User: The target, a bacterial DUF7684 domain-containing protein, is: MEYVHLPSGSTLPTISSEPRRIIVLIAQEVEARWQDKVSDWIVDSGCLYMMAWGEKCVTWDDSVDHAKLRRFEYGEVPDERFVMTTWHENEPLCEVFFHARLCAFHPTVPLPVLTIVDITSEPREEAIRALHLAEKSELLEDVPEDPRQLPFRERLRNLLGRK

The starting design, an 82-residue minibinder, is: MEWIRNFLKSFELKELSIEEFESDGMTFYEVKALDEEGQDVVLLFFYDPRRKKYYLVVAVRDKETGKWYHRVFSSKYRKHFE

Structure prediction before any mutation:
Amino acid sequence: MEYVHLPSGSTLPTISSEPRRIIVLIAQEVEARWQDKVSDWIVDSGCLYMMAWGEKCVTWDDSVDHAKLRRFEYGEVPDERFVMTTWHENEPLCEVFFHARLCAFHPTVPLPVLTIVDITSEPREEAIRALHLAEKSELLEDVPEDPRQLPFRERLRNLLGRK
Amino acid sequence: MEWIRNFLKSFELKELSIEEFESDGMTFYEVKALDEEGQDVVLLFFYDPRRKKYYLVVAVRDKETGKWYHRVFSSKYRKHFE
Repeated sequence: MEYVHLPSGSTLPTISSEPRRIIVLIAQEVEARWQDKVSDWIVDSGCLYMMAWGEKCVTWDDSVDHAKLRRFEYGEVPDERFVMTTWHENEPLCEVFFHARLCAFHPTVPLPVLTIVDITSEPREEAIRALHLAEKSELLEDVPEDPRQLPFRERLRNLLGRK
Repeated sequence: MEWIRNFLKSFELKELSIEEFESDGMTFYEVKALDEEGQDVVLLFFYDPRRKKYYLVVAVRDKETGKWYHRVFSSKYRKHFE
């Protein structure tokens, strides 16, 4: 696991370009122009799967998707270059680490590197590494199923029917 | 894998490959398939013994936008995946 401390508005560090998963932790307000720059930097890093967690994390899904599209002038993106994006609301950070470890795959490209981009005023690398390690080793309490949720097979058919 | 093939048939998915592999002490099945329109669908099946849940991760391409979508499905009951 790589850790990048990235205070809001700061200069973006150099990062090698290689296939990776990125968790973006958002613990500060960010300006839209800077968010666009970080999103471009994420795509340039070789990231093919981005997971956003924290305040207004859904906006990072859009921002990274647009950064990918800008590189292809909003045209067709080759299968090996598309970027998966997710946002994680109303769940603890350990669930995002579970998702990153077991669920965050790319259909055509292996993703051996996990990088944490931590948008916060103070670095917290030791705490984040401890949480990452704890997710793997601890029994996590499960979230109860929503009884109003459609049956599994119906939800899957709805997903597959998107065209 | 008979149950995976039955699963694919029940969703009108054409099998391209099924690969079994081990990771983190768990068995994974990666399935590549095509929908009825020839679009790629990738499915990842695994059981997490710590959570006692069966997981299915699906990646499918939205034909209208060209964007890949993924969803995670889980259940404590294997029969929900049959």

Where do they meet?

Model: The binder's strands and first helix lie against two helical stretches of the target, around Leu102 and Leu156, and nearby loops. The site has a hydrophobic center bordered by charged residues. All structures and effects here are computed by structure prediction, not measured.

User: What happens to the binder with Leu13Asn, Arg61Leu and Asp62Asn together?

Model: Loop residue Leu13 rests on target Leu160, while Arg61 and Asp62, in strand 4, form salt bridges with target Asp79 and Arg162. This variant is far less likely to bind, by the model, and has no reliable pose. Losing a hydrophobic contact and two charge pairs could explain that, though their effects can't be separated.

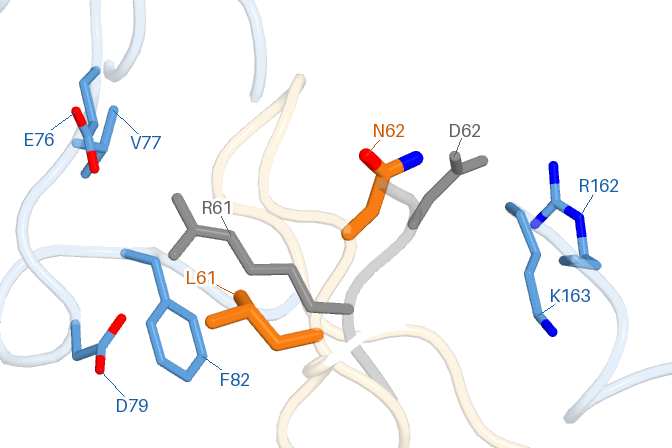
Arg61Leu and Asp62Asn, overlaid on the earlier pose near target Asp79, Phe82 and Arg162, with old side chains gray, new ones orange and target residues blue. The close-ups each come from a single predicted structure, whose polar contacts are dashed; only those that persist from model to model count as bonds in the text.

User: What about Lys32Val, Lys67Glu and Phe73Met?

Model: Lys32, in strand 2, grazes target Pro107. In strand 5, Lys67 pairs with target Asp61, and Phe73 nestles among target Phe152, Arg155, Leu156 and Leu159. Predicted affinity is much lower, and the model cannot place the binder with confidence. The reversed charge or the lost ring may be responsible, but neither is tried alone.

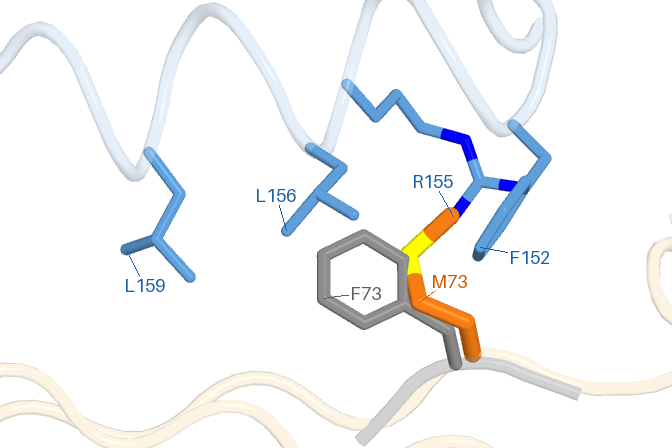
Phe73Met, overlaid on the earlier pose among target Phe152, Arg155, Leu156 and Leu159.

User: And Leu13Phe, Lys53Glu and Glu64Leu?

Model: Leu13 touches target Leu160, Lys53 in strand 4 pairs with target Asp142, and loop residue Glu64 brushes target Lys163. The variant is expected to be a much weaker binder, with no dependable pose. Glu53 would face another acid, a plausible cause, although the other substitutions may contribute.

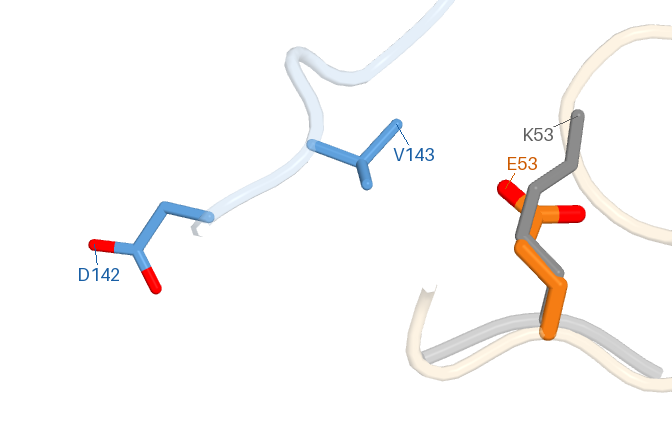
Lys53Glu beside target Asp142 and Val143.

User: What does Arg61Lys do alone?

Model: Arg61 bridges to target Asp79. The substitution is expected to help, and this becomes the best design so far. Lys61 keeps the salt bridge and also lies against Asp79. Binder Trp68 gains a hydrogen bond and packing with that aspartate, and binder His80 reaches target Phe152. Perhaps the slimmer lysine supplies the charge while leaving room for Trp68.

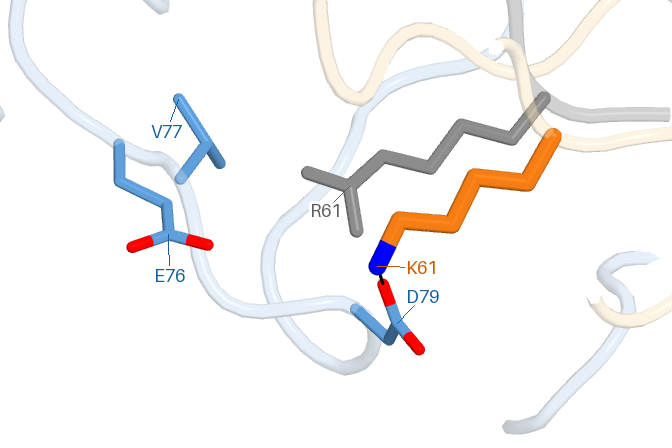
Arg61Lys near target Glu76, Val77 and Asp79.

User: With Lys61 carried forward, how does Val72Gln fare?

Model: Val72, in strand 5, sits against target Cys103. Predicted affinity falls sharply, and no trustworthy pose emerges. Glutamine is longer and polar, so it probably suits this nonpolar spot poorly.

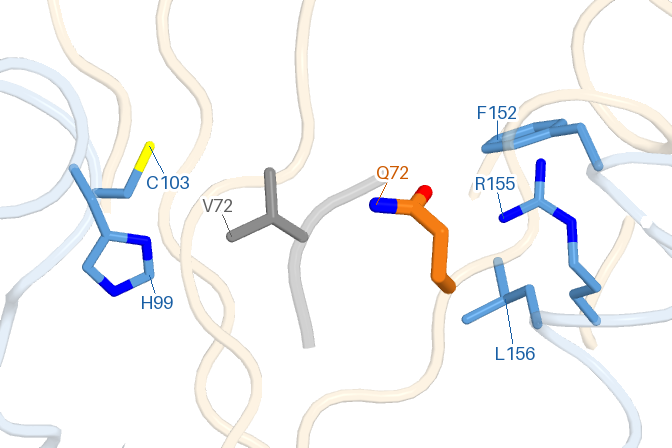
Val72Gln, overlaid on the earlier pose near target His99, Cys103 and Phe152.

User: What about Tyr69His?

Model: Tyr69, also in strand 5, only skims target Leu159 and Arg162. Predicted affinity is about the same, so tyrosine stays. His69 just grazes Leu159, suggesting that neither ring contributes much in this design.

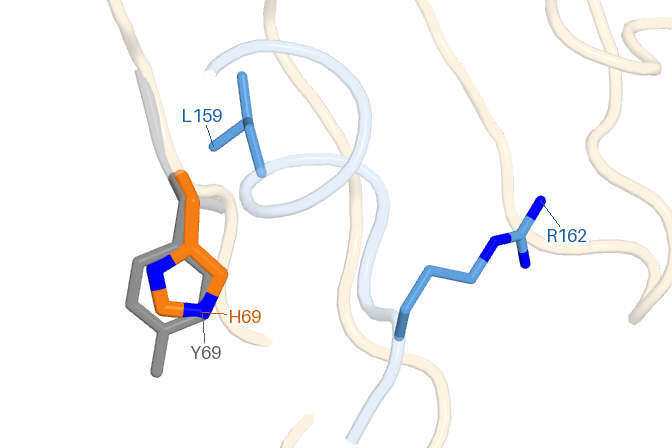
Tyr69His beside target Leu159 and Arg162.

User: And Glu82Ile?

Model: Glu82, the binder's C-terminal residue, makes a backbone hydrogen bond to target Arg153. The variant is about as likely to bind, by the model, and is not kept. Ile82 has only a faint contact with Arg153, while binder Arg51 gains one with target Leu140. The hydrogen bond seems dispensable.

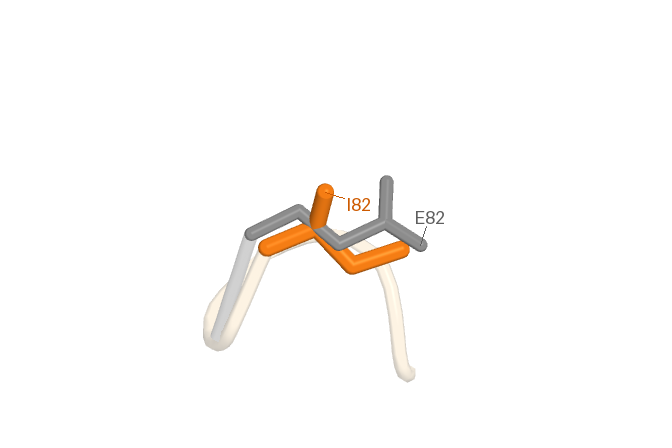
Glu82Ile, with no target residue close enough to be drawn.

User: What does Glu82Asp do?

Model: It starts from that same backbone bond to target Arg153. It is expected to make little difference, so Glu82 remains. Asp82 preserves the bond, which fits an interaction that doesn't involve the binder's side chain.

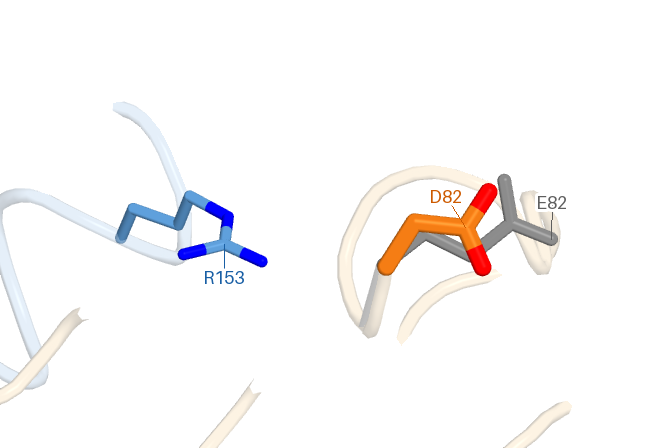
Glu82Asp beside target Arg153.

User: What about Asp24Glu?

Model: Loop residue Asp24 leans on target Arg101 and forms a salt bridge with it. This variant is expected to be a stronger binder and becomes the best design so far. Glu24 keeps both interactions and also reaches target Leu102, although binder Leu56 and Ala59 lose contact with target Phe152 and Phe105, respectively. The extra methylene probably adds packing while preserving the charge pair.

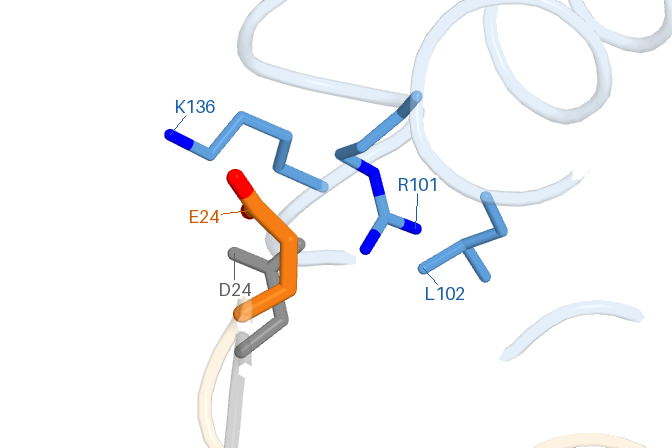
Asp24Glu near target Arg101, Leu102 and Lys136.

User: With Glu24 in place, what does Trp68Val do?

Model: Trp68, in strand 5, hydrogen-bonds to target Asp79 and fits against it, Phe82, Met84 and Pro107. The substitution is expected to hurt badly, and the binder's placement becomes uncertain. Valine likely cannot cover that broad surface, and its side chain has no hydrogen-bond donor.

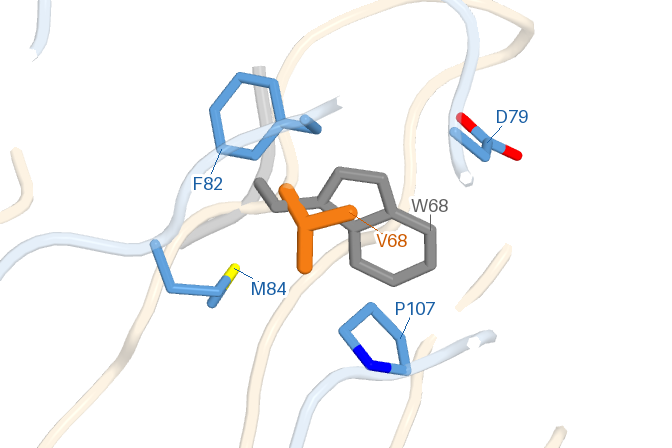
Trp68Val, overlaid on the earlier pose among target Asp79, Phe82, Met84 and Pro107.

User: And Arg51Glu?

Model: Loop residue Arg51 pairs with target Glu95 and lies along target Phe98 and Leu140. By the model, binding is far less likely, with no convincing pose. The reversal presumably turns attraction to Glu95 into repulsion, and the shorter side chain offers less packing.

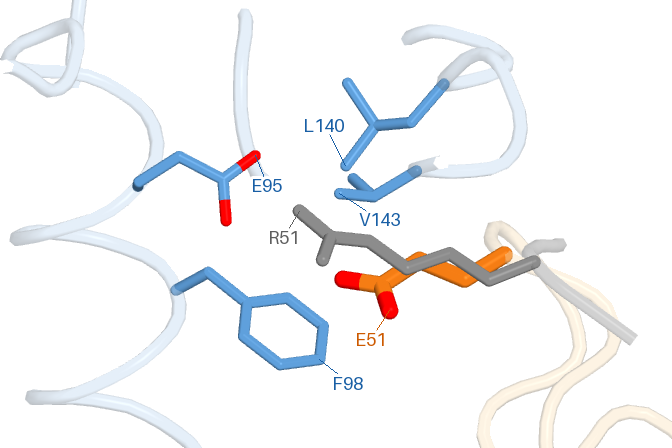
Arg51Glu, overlaid on the earlier pose near target Glu95, Phe98 and Leu140.

User: What about Ser23His, Leu44Phe and Tyr69His together?

Model: Ser23, in strand 1, has no consistent target contact. Leu44, in strand 3, touches target Phe105, and Tyr69 now rests on target Arg162. Predicted affinity is higher, making this the best design so far.

His23 hydrogen-bonds to the backbone of target Arg101, and His69 to Arg162. Binder His23, Phe44, Phe21 and Phe28 all meet Phe105, while Val42 and Val57 lose touch with it. This aromatic cluster may explain the gain. Tyr69His alone was neutral in an earlier design, but no single substitution can be credited.

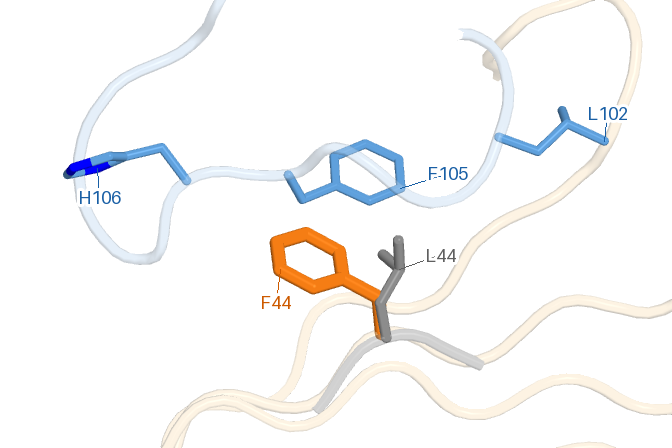
Leu44Phe near target Leu102, Phe105 and His106.

User: Keeping those three, how does Ala59Asn fare?

Model: Ala59, in strand 4, lightly brushes target Met84 and Pro107. Predicted affinity hardly moves, so alanine stays. Asn59 settles against Pro107, and binder Leu56 and Ser75 gain contacts. However, binder Phe7 loses target Phe152, and binder His70 loses its hydrogen bond to the backbone of target Thr85. These shifts may cancel out.

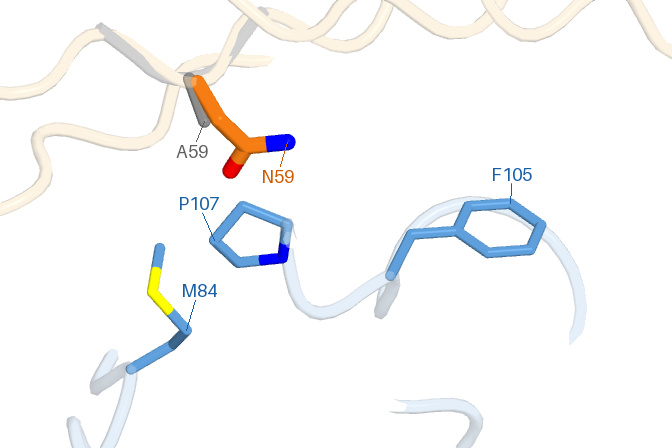
Ala59Asn near target Met84, Phe105 and Pro107.

User: And Glu82Asn?

Model: In this design, Glu82 has no lasting target contact. The variant is expected to bind about equally well and is not kept. Asn82 makes no stable contact either, and binder Arg71 comes near the like-charged target Arg155. As with isoleucine and aspartate, the side chain here appears to matter little.

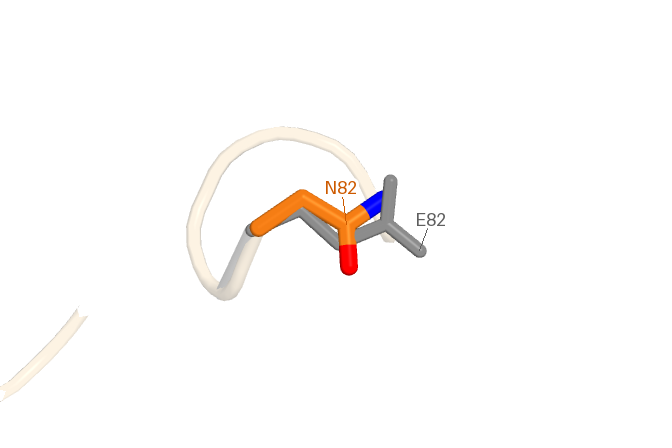
Glu82Asn, with no target residue near enough to be shown.

User: What about Glu24Trp, Lys53Ser and Phe81Leu?

Model: Glu24 pairs with target Arg101 and touches Leu102, Lys53 pairs with target Asp142, and Phe81, near the binder's end, rests on target Phe152. The variant is expected to be a far weaker binder, and its pose is unresolved. Two salt bridges and an aromatic ring go at once, so the cause could be any or all of them.

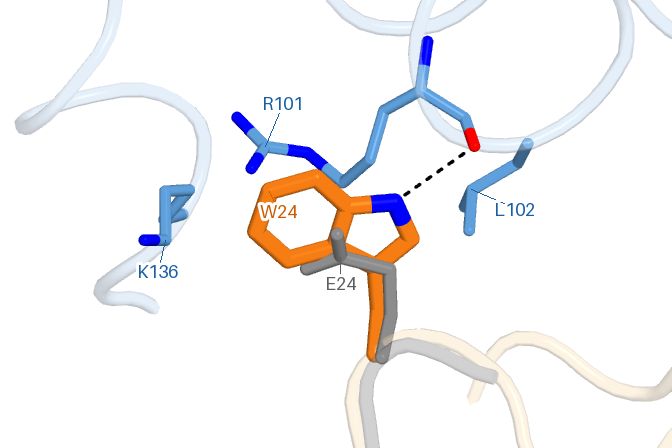
Glu24Trp near target Arg101, Leu102 and Lys136.

User: Which design is best overall?

Model: The one carrying Ser23His, Asp24Glu, Leu44Phe, Arg61Lys and Tyr69His. Its modelled interface is confident, and its predicted affinity is much higher than the starting design's. Its sequence is: MEWIRNFLKSFELKELSIEEFEHEGMTFYEVKALDEEGQDVVLFFFYDPRRKKYYLVVAVKDKETGKWHHRVFSSKYRKHFE

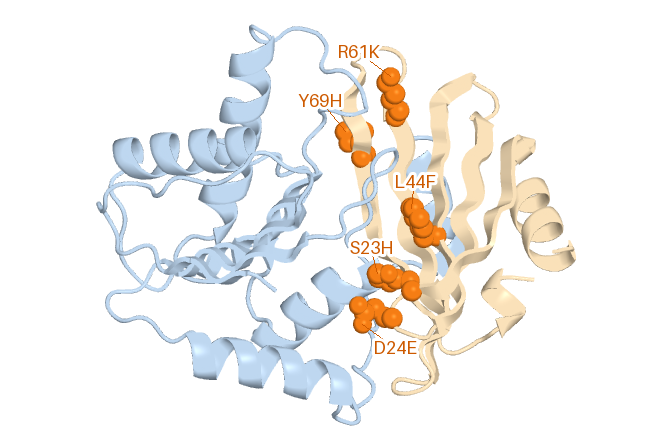
The final complex, with the target pale blue, the binder pale orange and the side chains that differ from the start as orange spheres.

User: What does this target want from a binder?

Model: The predictions favor a nonpolar center ringed by complementary charges. Single substitutions support a broad, hydrogen-bonding tryptophan at binder position 68, a small hydrophobic residue at 72 against target Cys103, and arginine at 51 facing target Glu95. They also favor lysine over arginine at 61 for target Asp79, and glutamate over aspartate at 24 for target Arg101.

Combined substitutions suggest, less firmly, aromatic rings at 23 and 44 around target Phe105, phenylalanine at 73 against the target's Phe152 to Leu159 stretch, and lysine at 53 for target Asp142. Positions 59 and 82 tolerate the changes tried without gaining from them.

The predictions argue against shrinking Trp68, putting a longer polar side chain at 72, or placing acids opposite the target's acidic residues.